Design review of a nanobody against Mycoplasma NusB

The target was the transcription antitermination protein NusB from Mycoplasma. Its site was largely helical, with a hydrophobic patch beside a stretch rich in acidic residues.

Target sequence: MSQTKSRMNVINVIYIAELTGEELTKFNIREDYDLSENELKALDWIIEKNLLLKKLITKFTKDSWKWERIAPLERAMLIFGAFELSFRDKKIVINEIVILAKKYIYEESYKFINAILDKVADYYESKKQN

Starting nanobody: QVQLVESGGGLVQPGGSLRLSCAASGFTLSSYGMYWVRQAPGKGPEWLSHMSKSGTTIKYTDSVKGRFTISRDNAKNTLYLQMNSLKPDDTAVYYCVAIRLRATLESYWGQGTQVTVSS

Computed backbone of the complex, before any changes:
Amino acid sequence: MSQTKSRMNVINVIYIAELTGEELTKFNIREDYDLSENELKALDWIIEKNLLLKKLITKFTKDSWKWERIAPLERAMLIFGAFELSFRDKKIVINEIVILAKKYIYEESYKFINAILDKVADYYESKKQN
Amino acid sequence: QVQLVESGGGLVQPGGSLRLSCAASGFTLSSYGMYWVRQAPGKGPEWLSHMSKSGTTIKYTDSVKGRFTISRDNAKNTLYLQMNSLKPDDTAVYYCVAIRLRATLESYWGQGTQVTVSS
Repeated sequence: MSQTKSRMNVINVIYIAELTGEELTKFNIREDYDLSENELKALDWIIEKNLLLKKLITKFTKDSWKWERIAPLERAMLIFGAFELSFRDKKIVINEIVILAKKYIYEESYKFINAILDKVADYYESKKQN
Repeated sequence: QVQLVESGGGLVQPGGSLRLSCAASGFTLSSYGMYWVRQAPGKGPEWLSHMSKSGTTIKYTDSVKGRFTISRDNAKNTLYLQMNSLKPDDTAVYYCVAIRLRATLESYWGQGTQVTVSS
């Protein structure tokens, strides 16, 4: 399975949760979906850090709009991107997420996703220097 | 040909009950996570209830918890929503939705059935 395919599998699980309003749990992802061990490990981490990831992303949104006004698929890509940026090269992560955003979101949403993930990456880099 | 067809909607007085059916053809319901979703005029969709593909996990949104019951008859390949203690705020078009993630994300929506709760 390609890494791009695995990224999209994880993003789709997050997307379903954001779309339906259901909270992800370690039990539900194993019951509901046929995921690889690496995909499950990624989701276990994302579930554990979900509130922190959302808080970090919303730190860099520019308007008075609440998290709920961001489309569910955009939220999913942002959450996954913020997760992957915590341990993977900025150029790789942002490029891969933008490719997926262009493929699955017809509007200019990839620009929004790119801008927010750039700021998240800069935040992580500033923390590493200390 | 994959299809979901909802039925059982109608006009009912507050406090009344309705049972919605969602008949699936072209696929097996127990291979999918099944959902009930409603949409009132001028509002976004509200995801009301979920039954996992195994049927062992069932969830409800707070606004319907205790009043609505999701169930499934695998022999008839049909999903149900029993709606009790109906309120005017329950007025909406009700959809069943099937979602599965395998090679790709699959989602199928029925055409919807109107429920109107009015005195």

Numbering is sequential along each chain and follows no antibody scheme. Every structure and change in binding described here was predicted, and none was measured.

At the start, the binder's Y35 in CDR1 lay against target T20, while framework W47 covered target L19 and T20 and hydrogen-bonded to the L19 backbone. In CDR2, H50 hydrogen-bonded to target E22, K53 formed a salt bridge with target D34, and S52, S54, T56 and T57 hydrogen-bonded to target E31. In CDR3, I99, L101 and L105 packed against the target around N12 and I16, and the A103 backbone bonded to target K5. All substitutions were in the binder, each set made on the best design so far, called the parent sequence.

In simulations of the complex, the design with Y35F, L101I and R102D bound far less favorably than the parent sequence. Y35 had rested on target T20 and L101 on target N9, N12 and Y33, while R102 only grazed the surface. The variant could not be placed reliably, leaving it unclear whether the missing hydroxyl, altered branching or reversed charge mattered.

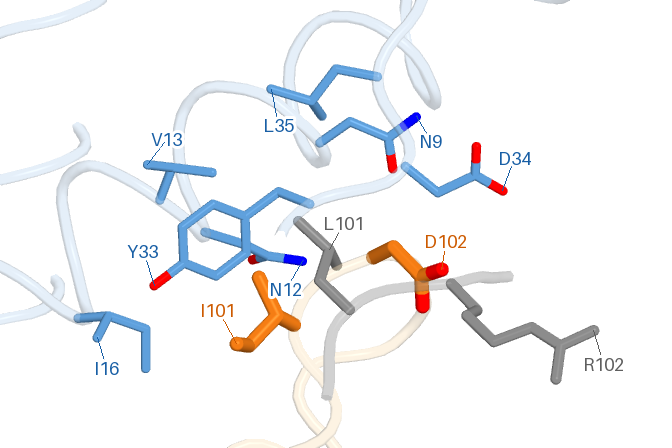
L101I and R102D near target N9, N12, Y33 and D34, with old side chains in gray, new ones in orange and target residues in blue. Throughout, dashed lines are the polar contacts of just the one model drawn; only those that persist from model to model count as bonds in the text.

S52N with T57N appeared highly detrimental to predicted binding. N52 kept the serine's hydrogen bond to target E31, but N57 lost the threonine's and only brushed target N28. The salt bridge from binder K53 to target D34 also disappeared, suggesting that CDR2 had loosened its hold on the acidic stretch.

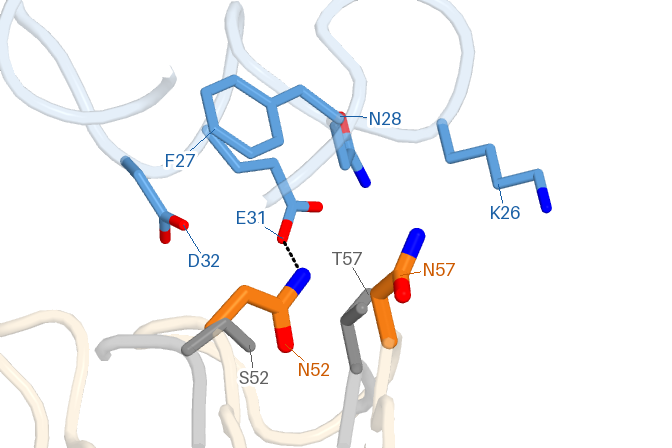
T57N and S52N beside target N28, E31 and D32.

For Y35Q, T57W and A103W, the computed result was a large loss in binding. The original residues had contacted target T20, E31 and K5, respectively. Tryptophan may have been too bulky to replace such small residues, but no dependable complex emerged to confirm this.

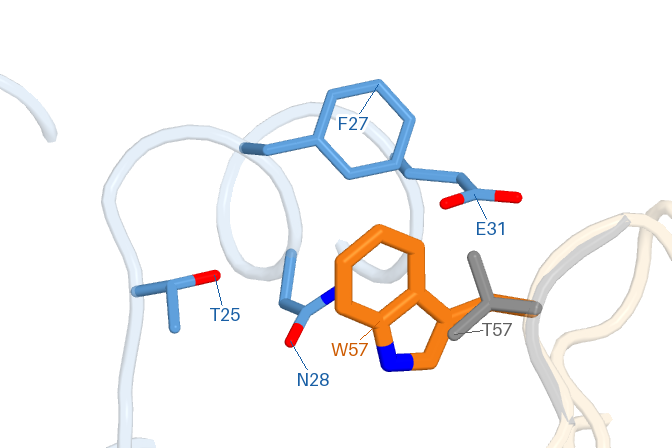
T57W overlaid on the parent's pose, near target F27, N28 and E31.

With S52W, K59E and L105Y, predicted binding was much lower. S52 had bonded to target E31, L105 had packed against target N12, Y15 and I16, and K59 had skimmed target E22, E23 and N28. The new arrangement was uncertain, though crowding by the rings and repulsion between acids were both plausible.

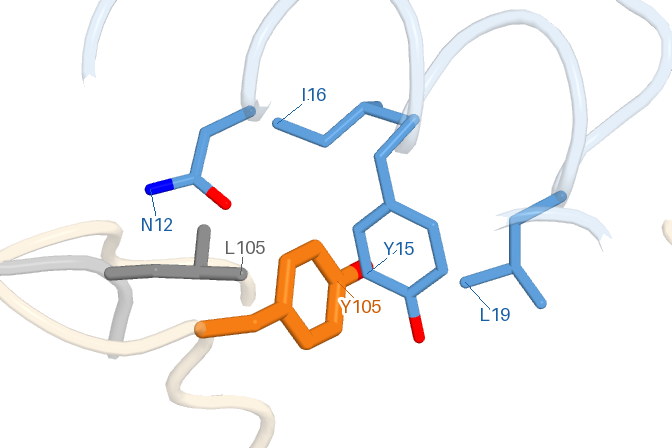
L105Y overlaid on the parent's pose, with target N12, Y15, I16 and L19.

The design combining Y35M, S52D and L101Y was expected to bind far worse. It put a negative charge where serine had bonded to target E31, and changed the side chains facing target T20 and the N9, N12 and Y33 surface. Without a trustworthy structure, charge and shape effects could not be separated.

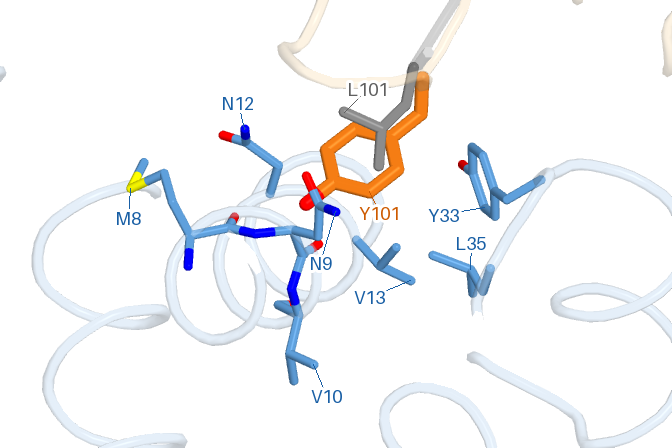
L101Y overlaid on the parent's pose, among target N9, N12, V13 and Y33.

The modelled variant with T56L, R102S and A103N bound more favorably than the parent sequence and replaced it. L56 traded a hydrogen bond to target E31 for packing against that residue, whose side chain has a nonpolar stem. S102 remained marginal, as the arginine had been, and N103 kept the backbone bond to target K5. These modest changes did not clearly explain the gain.

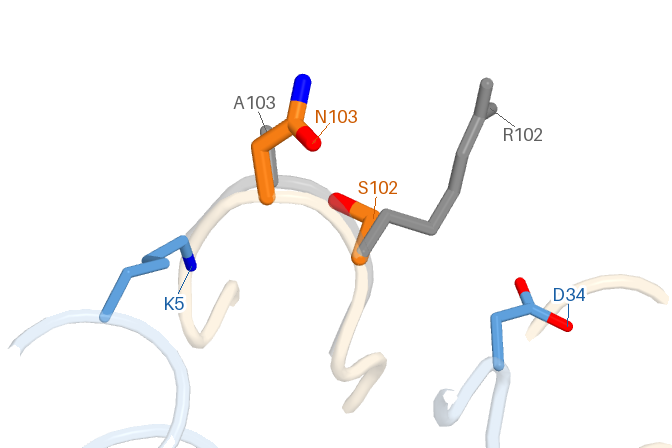
A103N and R102S with target K5 and D34.

K53Y, L56V and L105I together appeared very damaging to computed binding, and no reliable complex was found. Tyrosine removed the charge that had paired with target D34. Valine and isoleucine branch nearer the backbone than leucine and may have fitted less well against target E31 and the helix bearing N12, Y15 and I16.

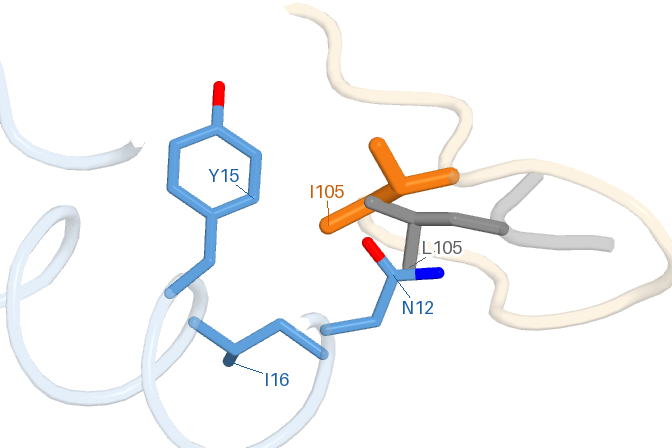
L105I against target N12, Y15 and I16.

The prediction for H50R, L101F and S102Q was a large loss relative to the parent sequence. H50 had bonded to and packed against target E22, L101 had lain on target N9 and N12, and S102 had been peripheral. Arginine could in principle pair with glutamate, but all the replacements were larger, and their contacts remained unresolved.

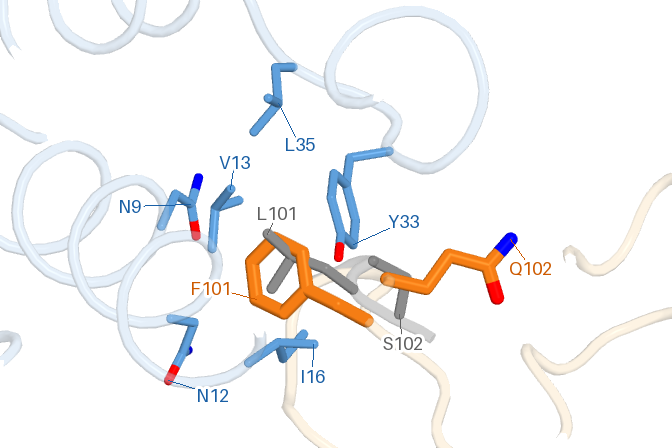
L101F and S102Q near target N9, N12, I16 and Y33.

For Y35H, L101W and L105F, expected binding was much lower, with no credible placement on the target. Histidine offered a smaller, more polar ring to target T20. Both leucines had met the target helix around N12, where rigid aromatic rings may have lacked room.

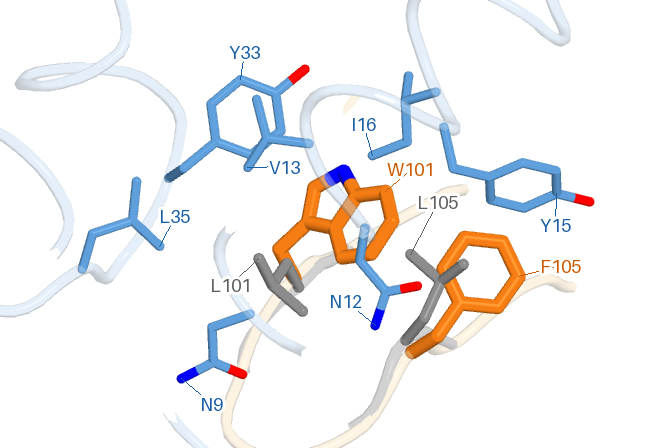
L101W and L105F overlaid on the parent's pose, along target N9, N12, Y15 and I16.

The Y35H, H50R and L101S variant probably bound far worse, going by the prediction. Its position on the target was undetermined. Serine would offer little of leucine's packing against target N9 and N12, but the residues facing target T20 and E22 had changed too, so no one substitution could be blamed.

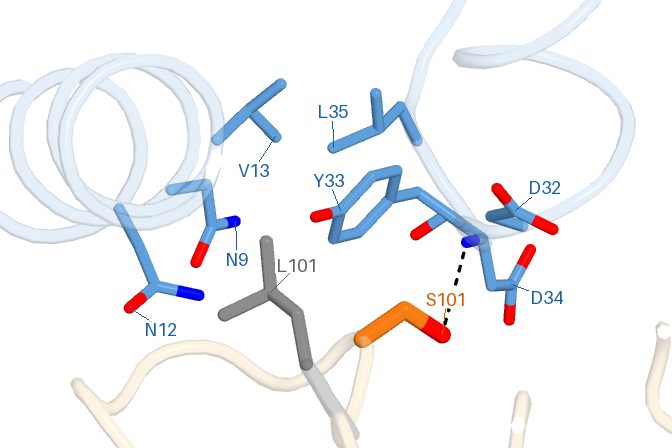
L101S among target N9, N12, V13 and Y33.

In simulation, the design with H50N, L56I and N103G bound much less favorably than the parent sequence. The replaced residues had engaged target E22, E31 and K5, respectively. Glycine can still make a backbone hydrogen bond, and no well-defined complex was available to explain the loss.

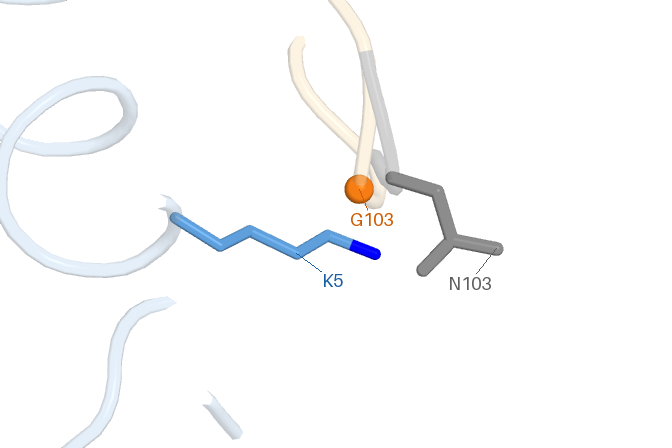
N103G beside target K5.

H50N with T57H appeared strongly detrimental to modelled binding. The shorter N50 scarcely reached target E22, and H57 bonded to target E31 where T57 had by then bonded to target N28. The binder shifted, losing the K53 salt bridge to target D34 and the packing of L56 and L101 on target E31 and N9. The new bond apparently did not make up for this.

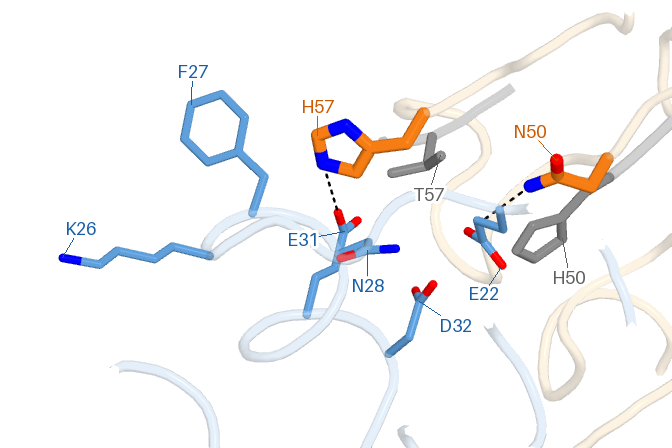
T57H and H50N with target E22, N28 and E31.

For K53I and N103S, the result was a steep drop in predicted binding. K53 had packed against target D32 and paired with D34, whereas the uncharged isoleucine only grazed D32. S103 lost the backbone bond to target K5, and binder L56 came off target E31. The missing salt bridge was a likely contributor, though it was not tested alone.

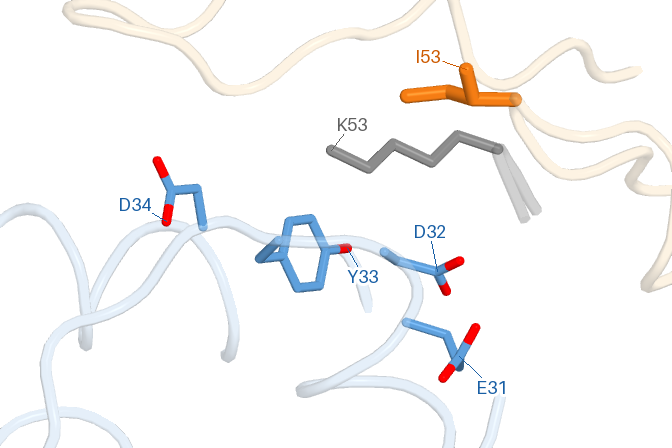
K53I beside target E31, D32, Y33 and D34.

With K53R and T104G, computed binding was higher, and this design became the parent sequence. R53 kept the salt bridge to target D34 and the packing on D32, adding packing on target Y33 and hydrogen bonds to the E31 and D32 backbone. Arginine's broad guanidinium group can serve several acceptors at once, which plausibly suited this stretch. G104 gave up a faint contact with target K5, and binder N103 lost its backbone bond there, so any benefit from glycine was unclear.

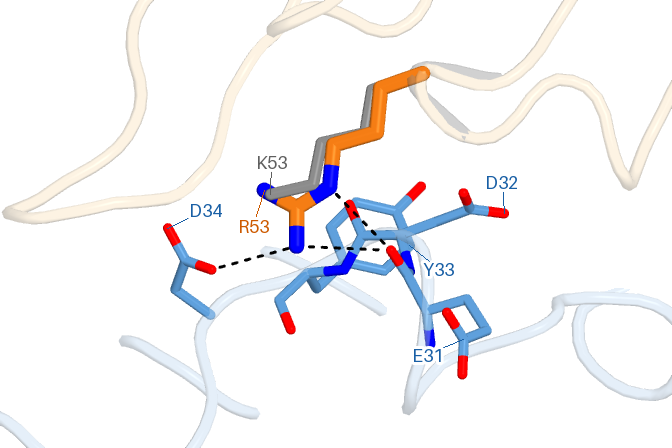
K53R with target E31, D32, Y33 and D34.

The design with S52N, I58L and S107M was predicted to bind better, and all three substitutions were carried forward. M107 packed against target L19, extending the hydrophobic contact where serine had made no lasting one. N52 kept the hydrogen bond that S52 by then made to target D32, without its packing, and position 58 stayed out of steady contact. Binder K59 gained a salt bridge to target E22, while R53 lost its bond to the target D32 backbone. S52N had earlier accompanied a large loss, so it was evidently tolerable in this setting, without being shown to help.

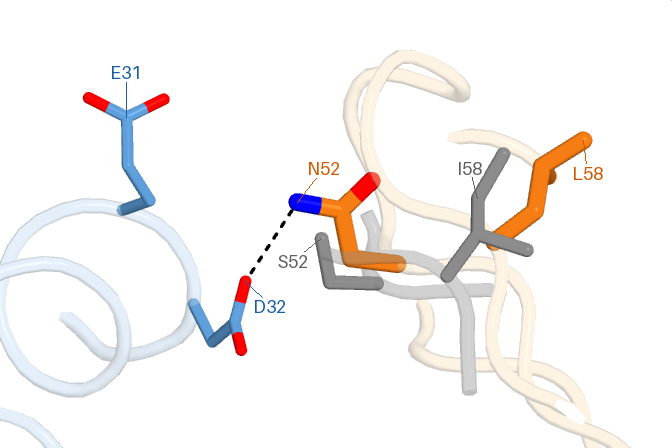
S52N and I58L with target E31 and D32.

In the simulated complex, the Y35S, L101F and L105W variant bound far less favorably than the parent sequence and found no convincing orientation. Serine removed the ring that had covered target T20. Aromatics again replaced the leucines around target N12, consistent with a preference for leucine's shape there.

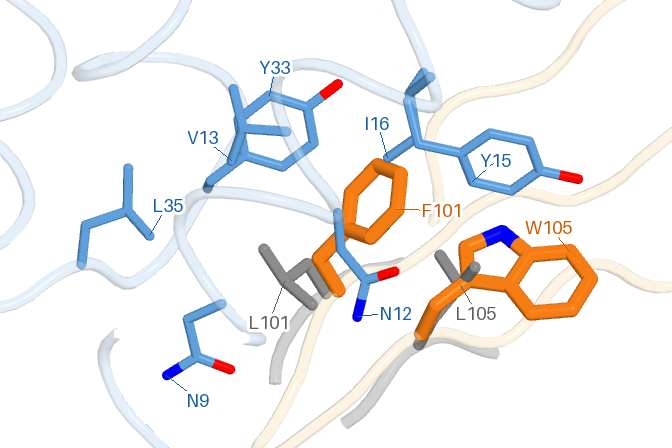
L101F and L105W overlaid on the parent's pose, near target N12, Y15, I16 and Y33.

N52Y, K59N and L105H appeared severely detrimental to predicted binding. Y52 exchanged a hydrogen bond to target D32 for one to E22 and packed against target F27, N28, E31 and D32, while binder H50 and R53 gained bonds to target D32. However, N59 lost the salt bridge to target E22, H105 kept target N12 and Y15 but lost I16, and binder N103 lost a hydrogen bond to target K5. These losses presumably outweighed the added contacts.

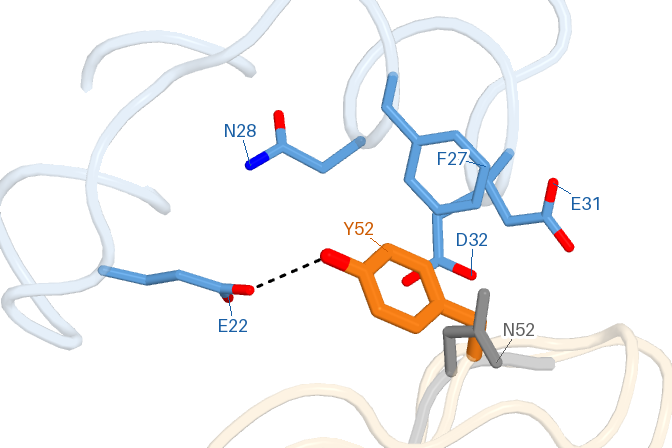
N52Y among target E22, F27, N28, E31 and D32.

The best design overall carried S52N, K53R, T56L, I58L, R102S, A103N, T104G and S107M. It was predicted to bind far better than the starting nanobody, with a confidently modelled interface.

Final sequence: QVQLVESGGGLVQPGGSLRLSCAASGFTLSSYGMYWVRQAPGKGPEWLSHMNRSGLTLKYTDSVKGRFTISRDNAKNTLYLQMNSLKPDDTAVYYCVAIRLSNGLEMYWGQGTQVTVSS

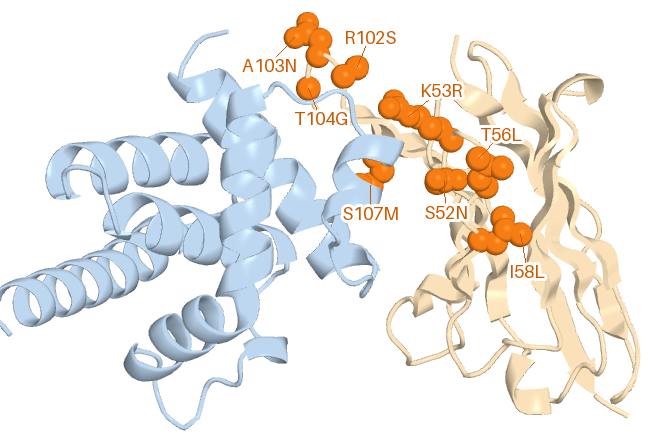
The final complex, with the target in pale blue, the binder in pale orange and side chains that differ from the start as orange spheres.

On the target's hydrophobic patch and its neighbors, the predictions favored aromatic binder residues Y35 and W47 around target L19 and T20, with flexible nonpolar residues in CDR3. These were I99 on target I16, L101 on target N9, N12 and Y33, L105 on target N12, Y15 and I16, and M107 on target L19. On the acidic stretch they favored positive charges and hydrogen-bond donors: R53 facing target D34 and the nearby backbone, H50 and K59 facing target E22, and N52 facing target D32. Binder N103 supplied a polar partner for target K5.

The predictions disfavored designs that removed the positive charge at binder position 53 or 59, put large rings or an acid at 52, or replaced Y35, H50, T57, L101 or L105, even with isoleucine for leucine. Because the substitutions always came in groups, these cautions rested on combinations, most repeatedly those that altered Y35 or the CDR3 leucines.